# Nanobody substitutions against a YCII-related protein

The target was a YCII-related domain-containing protein from Devosiaceae.

Target sequence: MKFLTMVKTLNPEVARQPPQALMQAIVQLGMEAGARMTETGGMSLAGTVSTRQGQLLTDGPFAEAKEMVGGYAIYELDSDAEIVRWTERFVELHRKHWPEWDGEVTILHLQQFNMAG

Starting nanobody, numbered sequentially along the chain: EVQVVESGGGLVQPGGSLRLSCAASGFTRFFVAFRVGWYRQAPGNQHERVAIITSDGSTDYPDSVKGRFTISRDNAKNTGYLQMNSLKSEDTAVYYCATTLRGPYGAVVEYWGQGTQVTVSS

Folding the sequences together gives this model.
Amino acid sequence: MKFLTMVKTLNPEVARQPPQALMQAIVQLGMEAGARMTETGGMSLAGTVSTRQGQLLTDGPFAEAKEMVGGYAIYELDSDAEIVRWTERFVELHRKHWPEWDGEVTILHLQQFNMAG
Amino acid sequence: EVQVVESGGGLVQPGGSLRLSCAASGFTRFFVAFRVGWYRQAPGNQHERVAIITSDGSTDYPDSVKGRFTISRDNAKNTGYLQMNSLKSEDTAVYYCATTLRGPYGAVVEYWGQGTQVTVSS
């Protein structure tokens, strides 16, 4: 089963600089996940394109921000319970090393469909 | 566990050469060093930056070693190198490697080795 997780800081005006102890713990968690974590990286906002009341709205593209707005990881796991456990461990590291951080991790199940003709 | 280990230090006569290695281990292929730095510390002194190489291949050296030291890297092996030529007694120090890694969710972390002794003596 494939999952996408995305981390978002909810209080960026307070939680600006992640502690090195947290960064090291996140690296260690990723090493424990091993091959289960198939892809990971940072995210920055490039722009939006939307429709509102029939009107096309384009905002951006933005120049790349100096700081990332969050990060993501893709996991290949056997169950929903597993991704919840990995994600709880990730959030708990923030509680331990960066208690002023308010944030959330969104967990998305990536459902793969064949695009056969 | 993530480890950074220096090697290649030793005793050498003035004018000699040494090649130091900085090996990063305990990683998967997702953790690639994007900056390698070499630093040195003689007794009673603070750390002195000796060489930096970034992922784009850009290098930086202080005047004290420019022209004599060359930093390089092998990304496939997660290894950095410091070629030290025309060594002088003032180059005697413990040499440390620092590697900046990119981890899960875009985490940026710096790891330091334990140091390798370089002694230049007549």

None of these binders was made or assayed, so all structures and binding effects are predictions.

## Step 1: R102P/G103F

The first step changed two CDR3 residues, Arg102 and Gly103, neither in consistent contact with the target. Predicted binding was much weaker, and the variant could not be placed reliably. Either substitution may have distorted the loop.

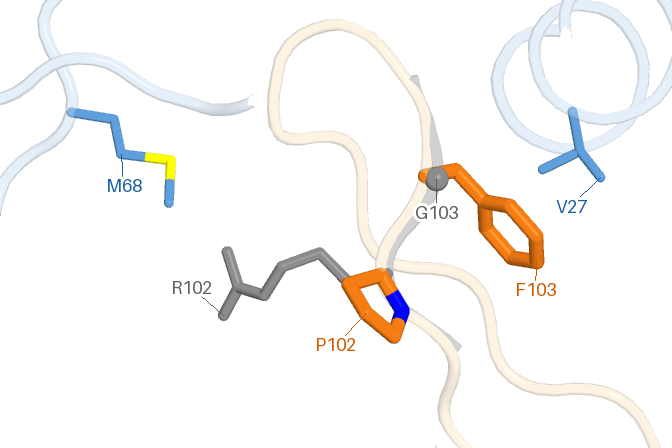
R102P/G103F near target Val27 and Met68, with old side chains gray, new ones orange and target residues blue. Dashes in these pictures mark polar contacts in a single prediction; only those that persist from model to model count as bonds in the text.

## Step 2: G103R

Binder Gly103, which had no regular partner, was changed alone to arginine. This greatly weakened predicted binding and left no convincing complex. The loop may need glycine's backbone freedom here, or lack room for a side chain.

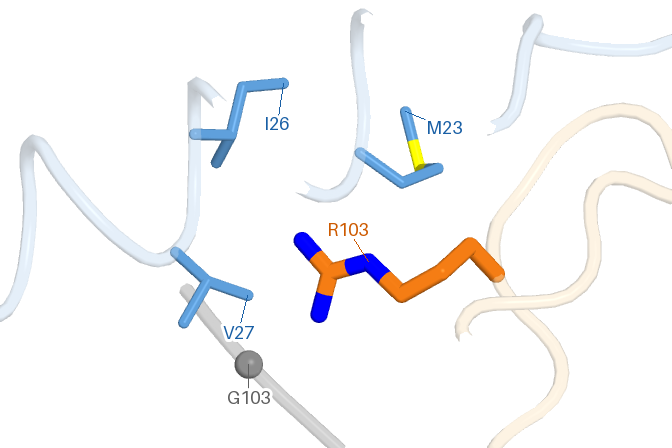
G103R overlaid on the earlier pose, with target Met23, Ile26 and Val27.

## Step 3: G103N

The same glycine became asparagine, a smaller, neutral replacement. Again predicted binding was far weaker, with no dependable placement. Asparagine can often adopt glycine-like backbone angles, so the requirement for glycine appeared strict.

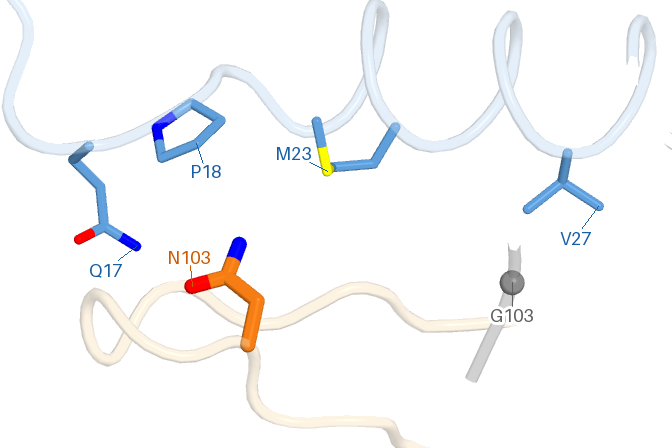
G103N overlaid on the earlier pose, with target Gln17, Pro18, Met23 and Val27.

## Step 4: P104M

Methionine replaced CDR3 Pro104, which rested against target Ile26. Predicted binding was stronger, and this variant became the current lead.

Met104 reached target Gly71 on a strand and Phe90 on a helix, suggesting that a longer hydrophobic side chain filled space proline could not. In CDR1, Phe27 and Phe30 took over from Phe31 in touching target Met31.

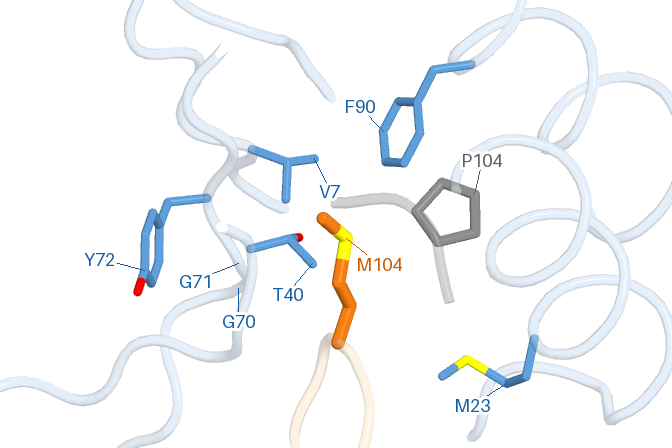
P104M with the old binder overlaid on the new pose, near target Val7, Gly71 and Phe90.

## Step 5: V109L

CDR3 Val109, seated against Met23, Gln24 and Val27 of a target helix, became leucine. That small change made predicted binding much weaker, and no reliable complex emerged. The helix surface probably suited a short, beta-branched side chain, with little room for an extra carbon.

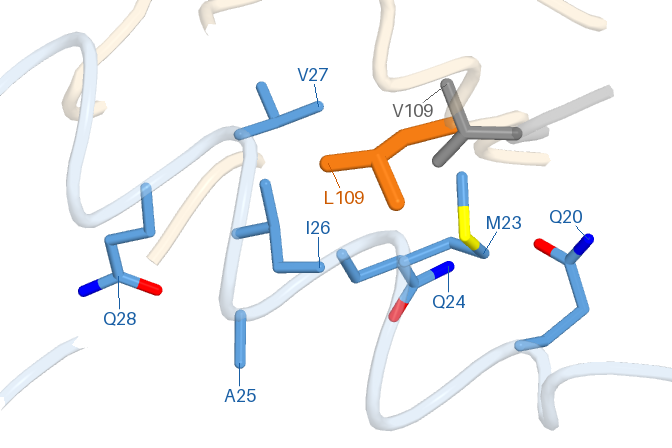
V109L overlaid on the earlier pose, with target Met23, Gln24 and Val27.

## Step 6: A107Y

Tyrosine replaced CDR3 Ala107, which touched target Pro18 and Met23. Predicted binding was weaker than for the current lead.

Tyr107 contacted target Met23, Ile26, Phe90 and His94, hydrogen-bonding to the histidine. However, the binder shifted: its Met104 gained helix contacts, while Val2, Phe27 and Phe30 all left target Met31. Accommodating the ring apparently cost more than it gained locally.

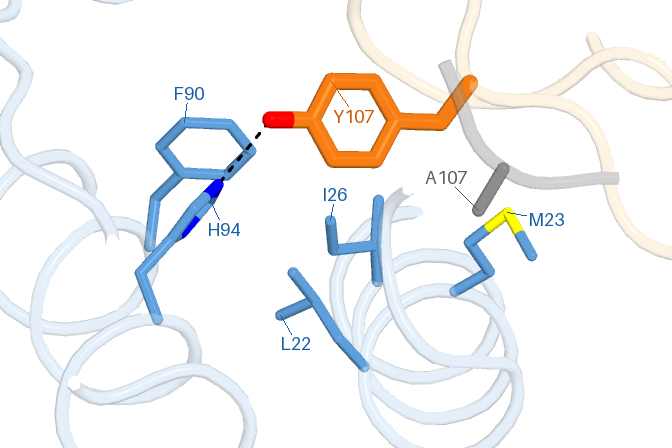
A107Y with the old binder overlaid on the new pose, near target Met23, Ile26, Phe90 and His94.

## Step 7: F34M/V109Y

This step changed CDR1 Phe34, then against target Met31, together with the helix-facing binder Val109. The pair gave far weaker predicted binding and no trustworthy placement. Crowding at 109 would fit the leucine result, though F34M may also have contributed.

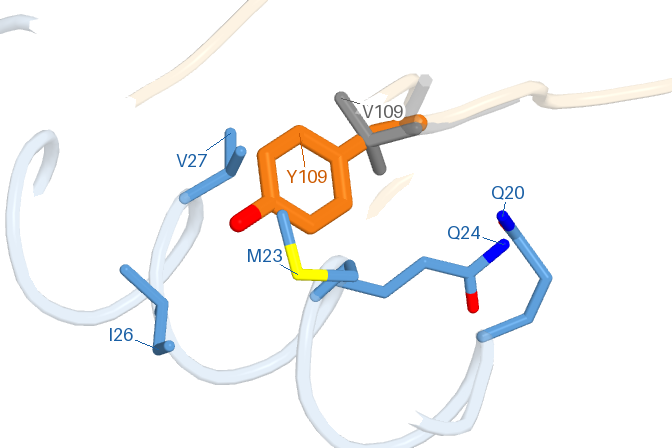
V109Y overlaid on the earlier pose, with target Met23, Gln24 and Val27.

## Step 8: F30Y/M104Y

Tyrosines replaced binder Phe30, which lay against target Gly30 and Met31, and binder Met104, which met target Gly71 and Phe90. Predicted binding grew stronger, and both substitutions entered the current lead.

Tyr30 kept its packing and hydrogen-bonded to the backbone of target Gly30. Tyr104 settled among target Val7, Ile26, Gly41, Gly70, Gly71, Tyr72 and Phe90, with hydrogen bonds to Thr40 and the Tyr72 backbone. The strand glycines plausibly left room for a ring, with polar partners for its hydroxyl. Binder Tyr105 also gained contact with target His94, while binder Val2 left target Met31. The gain could not be assigned to either substitution alone.

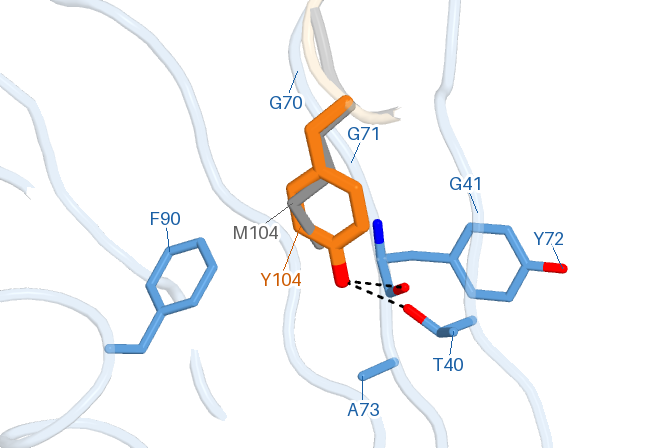
M104Y with target Thr40, Gly41, Gly71, Tyr72 and Phe90.

## Step 9: Y104L

Binder Tyr104, hydrogen-bonded within that glycine-lined pocket, became leucine. The result was weaker predicted binding.

Leu104 retained only target Ile26, Gly71 and Phe90, without the hydrogen bonds, supporting a role for tyrosine's ring, hydroxyl or both. Elsewhere, binder Tyr30 switched its hydrogen bond from target Gly30 to Gly34, and binder Tyr111 gained one to the target Gln24 backbone.

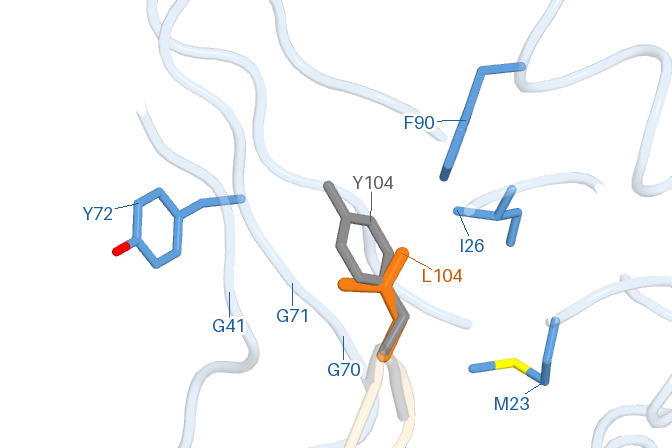
Y104L with target Ile26, Gly71, Tyr72 and Phe90.

## Step 10: Y111W

At the end of CDR3, Tyr111 touched target Gln24 and was exchanged for tryptophan. Stronger predicted binding made this the current lead. Trp111 spanned target Gln24, Val27 and Gln28, so the broader indole probably helped by covering the next turn of the helix.

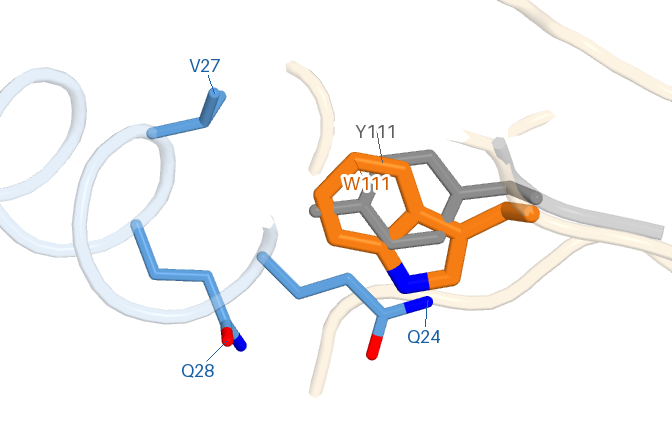
Y111W with target Gln24, Val27 and Gln28.

## Step 11: W111P

Proline replaced binder Trp111, which lay across that helical patch. Predicted binding became much weaker, and the binder's position was uncertain. Proline removes the aromatic surface and constrains the backbone, either of which could explain the loss.

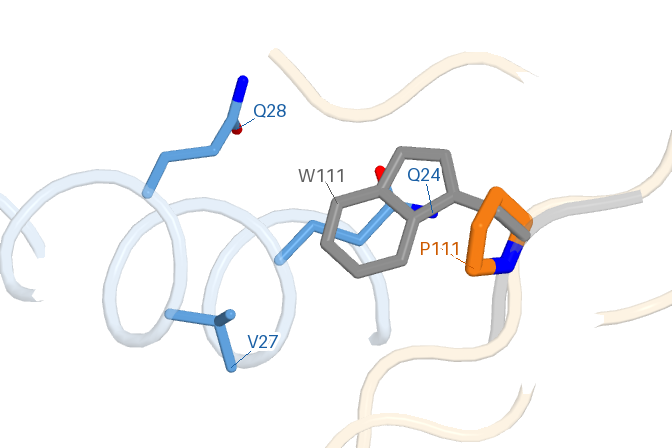
W111P overlaid on the earlier pose, with target Gln24, Val27 and Gln28.

## Step 12: T28R/Y105W

CDR1 Thr28, which only grazed target Met31, was changed along with CDR3 Tyr105. That tyrosine contacted target Val7, Pro18, Gly70, His94 and Trp98, hydrogen-bonding to His94 and, backbone to backbone, to Gly70. Predicted binding was far weaker.

Arg28 merely brushed target Met31 and Glu32, and Trp105 kept only target Pro18. Binder Phe27 and Arg29 lost contacts too, although binder Val2 gained a hydrogen bond to target Gln28. An oversized ring at 105 seemed the likelier cause, but neither substitution was tried alone.

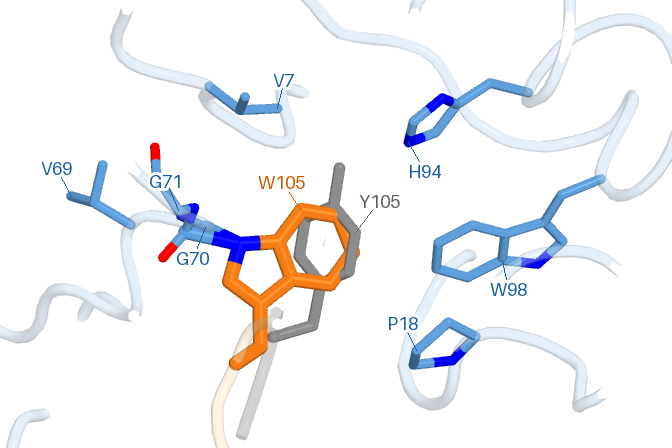
Y105W with target Val7, Pro18, Gly70, His94 and Trp98.

## Step 13: Y30L/V109L

Leucines replaced binder Tyr30, against target Gly30 and Met31, and binder Val109, against target Met23, Gln24 and Val27. Much weaker predicted binding followed, without a credible complex. V109L had been very damaging alone, so this said little about Leu30.

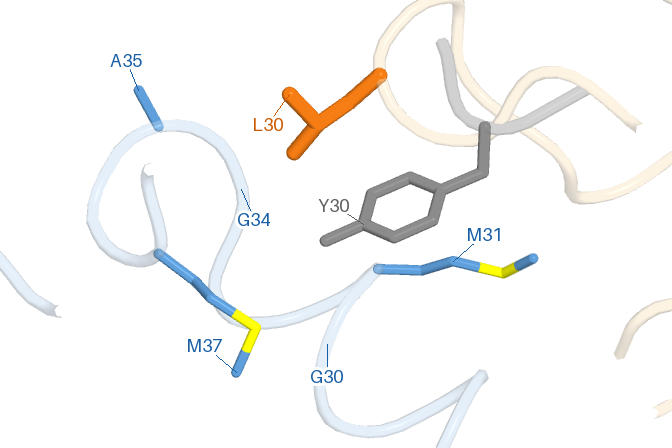
Y30L overlaid on the earlier pose, with target Gly30, Met31 and Gly34.

## Step 14: V108E

CDR3 Val108, whose backbone hydrogen-bonded to target Gln20, became glutamate. Predicted binding was essentially unchanged, and the current lead kept valine. Glu108 preserved the bond, consistent with a position that contributed through its main chain.

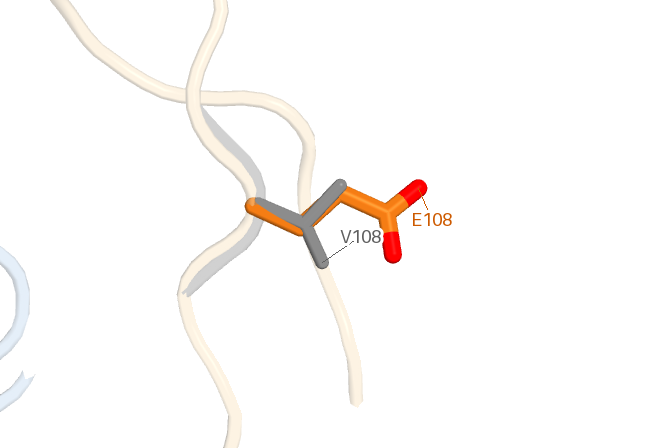
V108E, with no target residue close enough to be drawn.

## Step 15: Y105H/V109T

Histidine replaced binder Tyr105, which hydrogen-bonded to target Gly70 and His94, and threonine replaced binder Val109 against the helix. Together they weakened predicted binding sharply, leaving no well-defined arrangement. Histidine has less reach, and threonine puts a hydroxyl against a largely nonpolar patch; either could have been responsible.

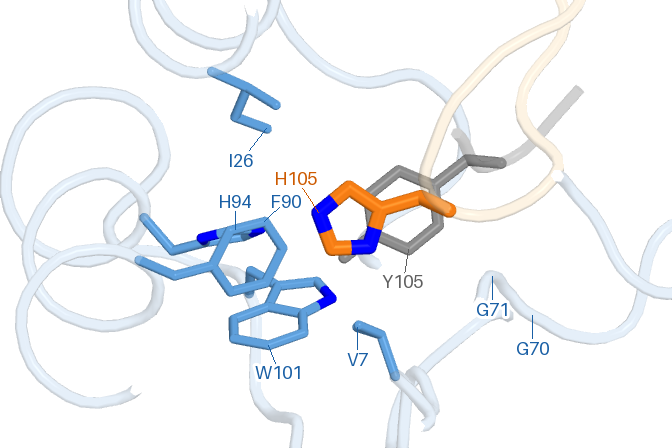
Y105H with target Val7, Gly70, His94 and Trp101.

## Step 16: R29Q

CDR1 Arg29, hydrogen-bonded to the backbones of target Gly34 and Met37, became glutamine. Predicted binding stayed about the same, and arginine was retained. Gln29 made no persistent contact, so those bonds apparently added little, perhaps because water could replace them.

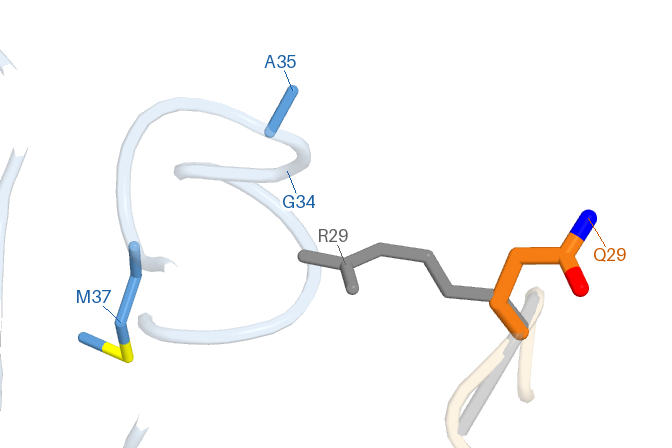
R29Q with target Gly34, Ala35 and Met37.

## The resulting design

The best design carried F30Y/P104Y/Y111W relative to the start. Its predicted binding was much stronger, and its interface was modelled with moderate confidence.

Final sequence: EVQVVESGGGLVQPGGSLRLSCAASGFTRYFVAFRVGWYRQAPGNQHERVAIITSDGSTDYPDSVKGRFTISRDNAKNTGYLQMNSLKSEDTAVYYCATTLRGYYGAVVEWWGQGTQVTVSS

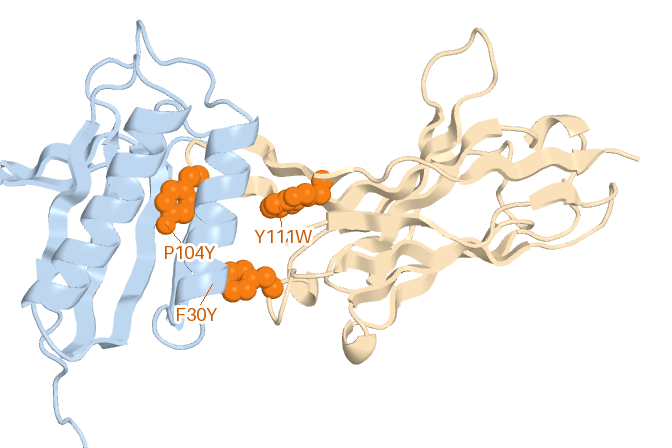
The whole final complex, with the target pale blue, the binder pale orange and side chains that differ from the start as orange spheres.

## What the predictions favored

CDR3 carried most of the modelled interface. The predictions favored tyrosine at binder position 104, filling the glycine-lined pocket and hydrogen-bonding there, and tryptophan at 111, covering the target helix. They also favored keeping Gly103, a small Ala107 and a compact Val109. Tyr105 looked worth preserving for its packing and hydrogen bonds, though it was only changed in pairs.

In CDR1, aromatic residues at 27 and 30 covered target Met31, but the separate benefit of Tyr30 remained unresolved. Binder positions 29 and 108 tolerated glutamine and glutamate, respectively.

The predictions argued against a side chain at 103, extra bulk at 107 or 109, and proline at 111. Larger residues were favored where the target appeared to have room for them without displacing the rest of the binder.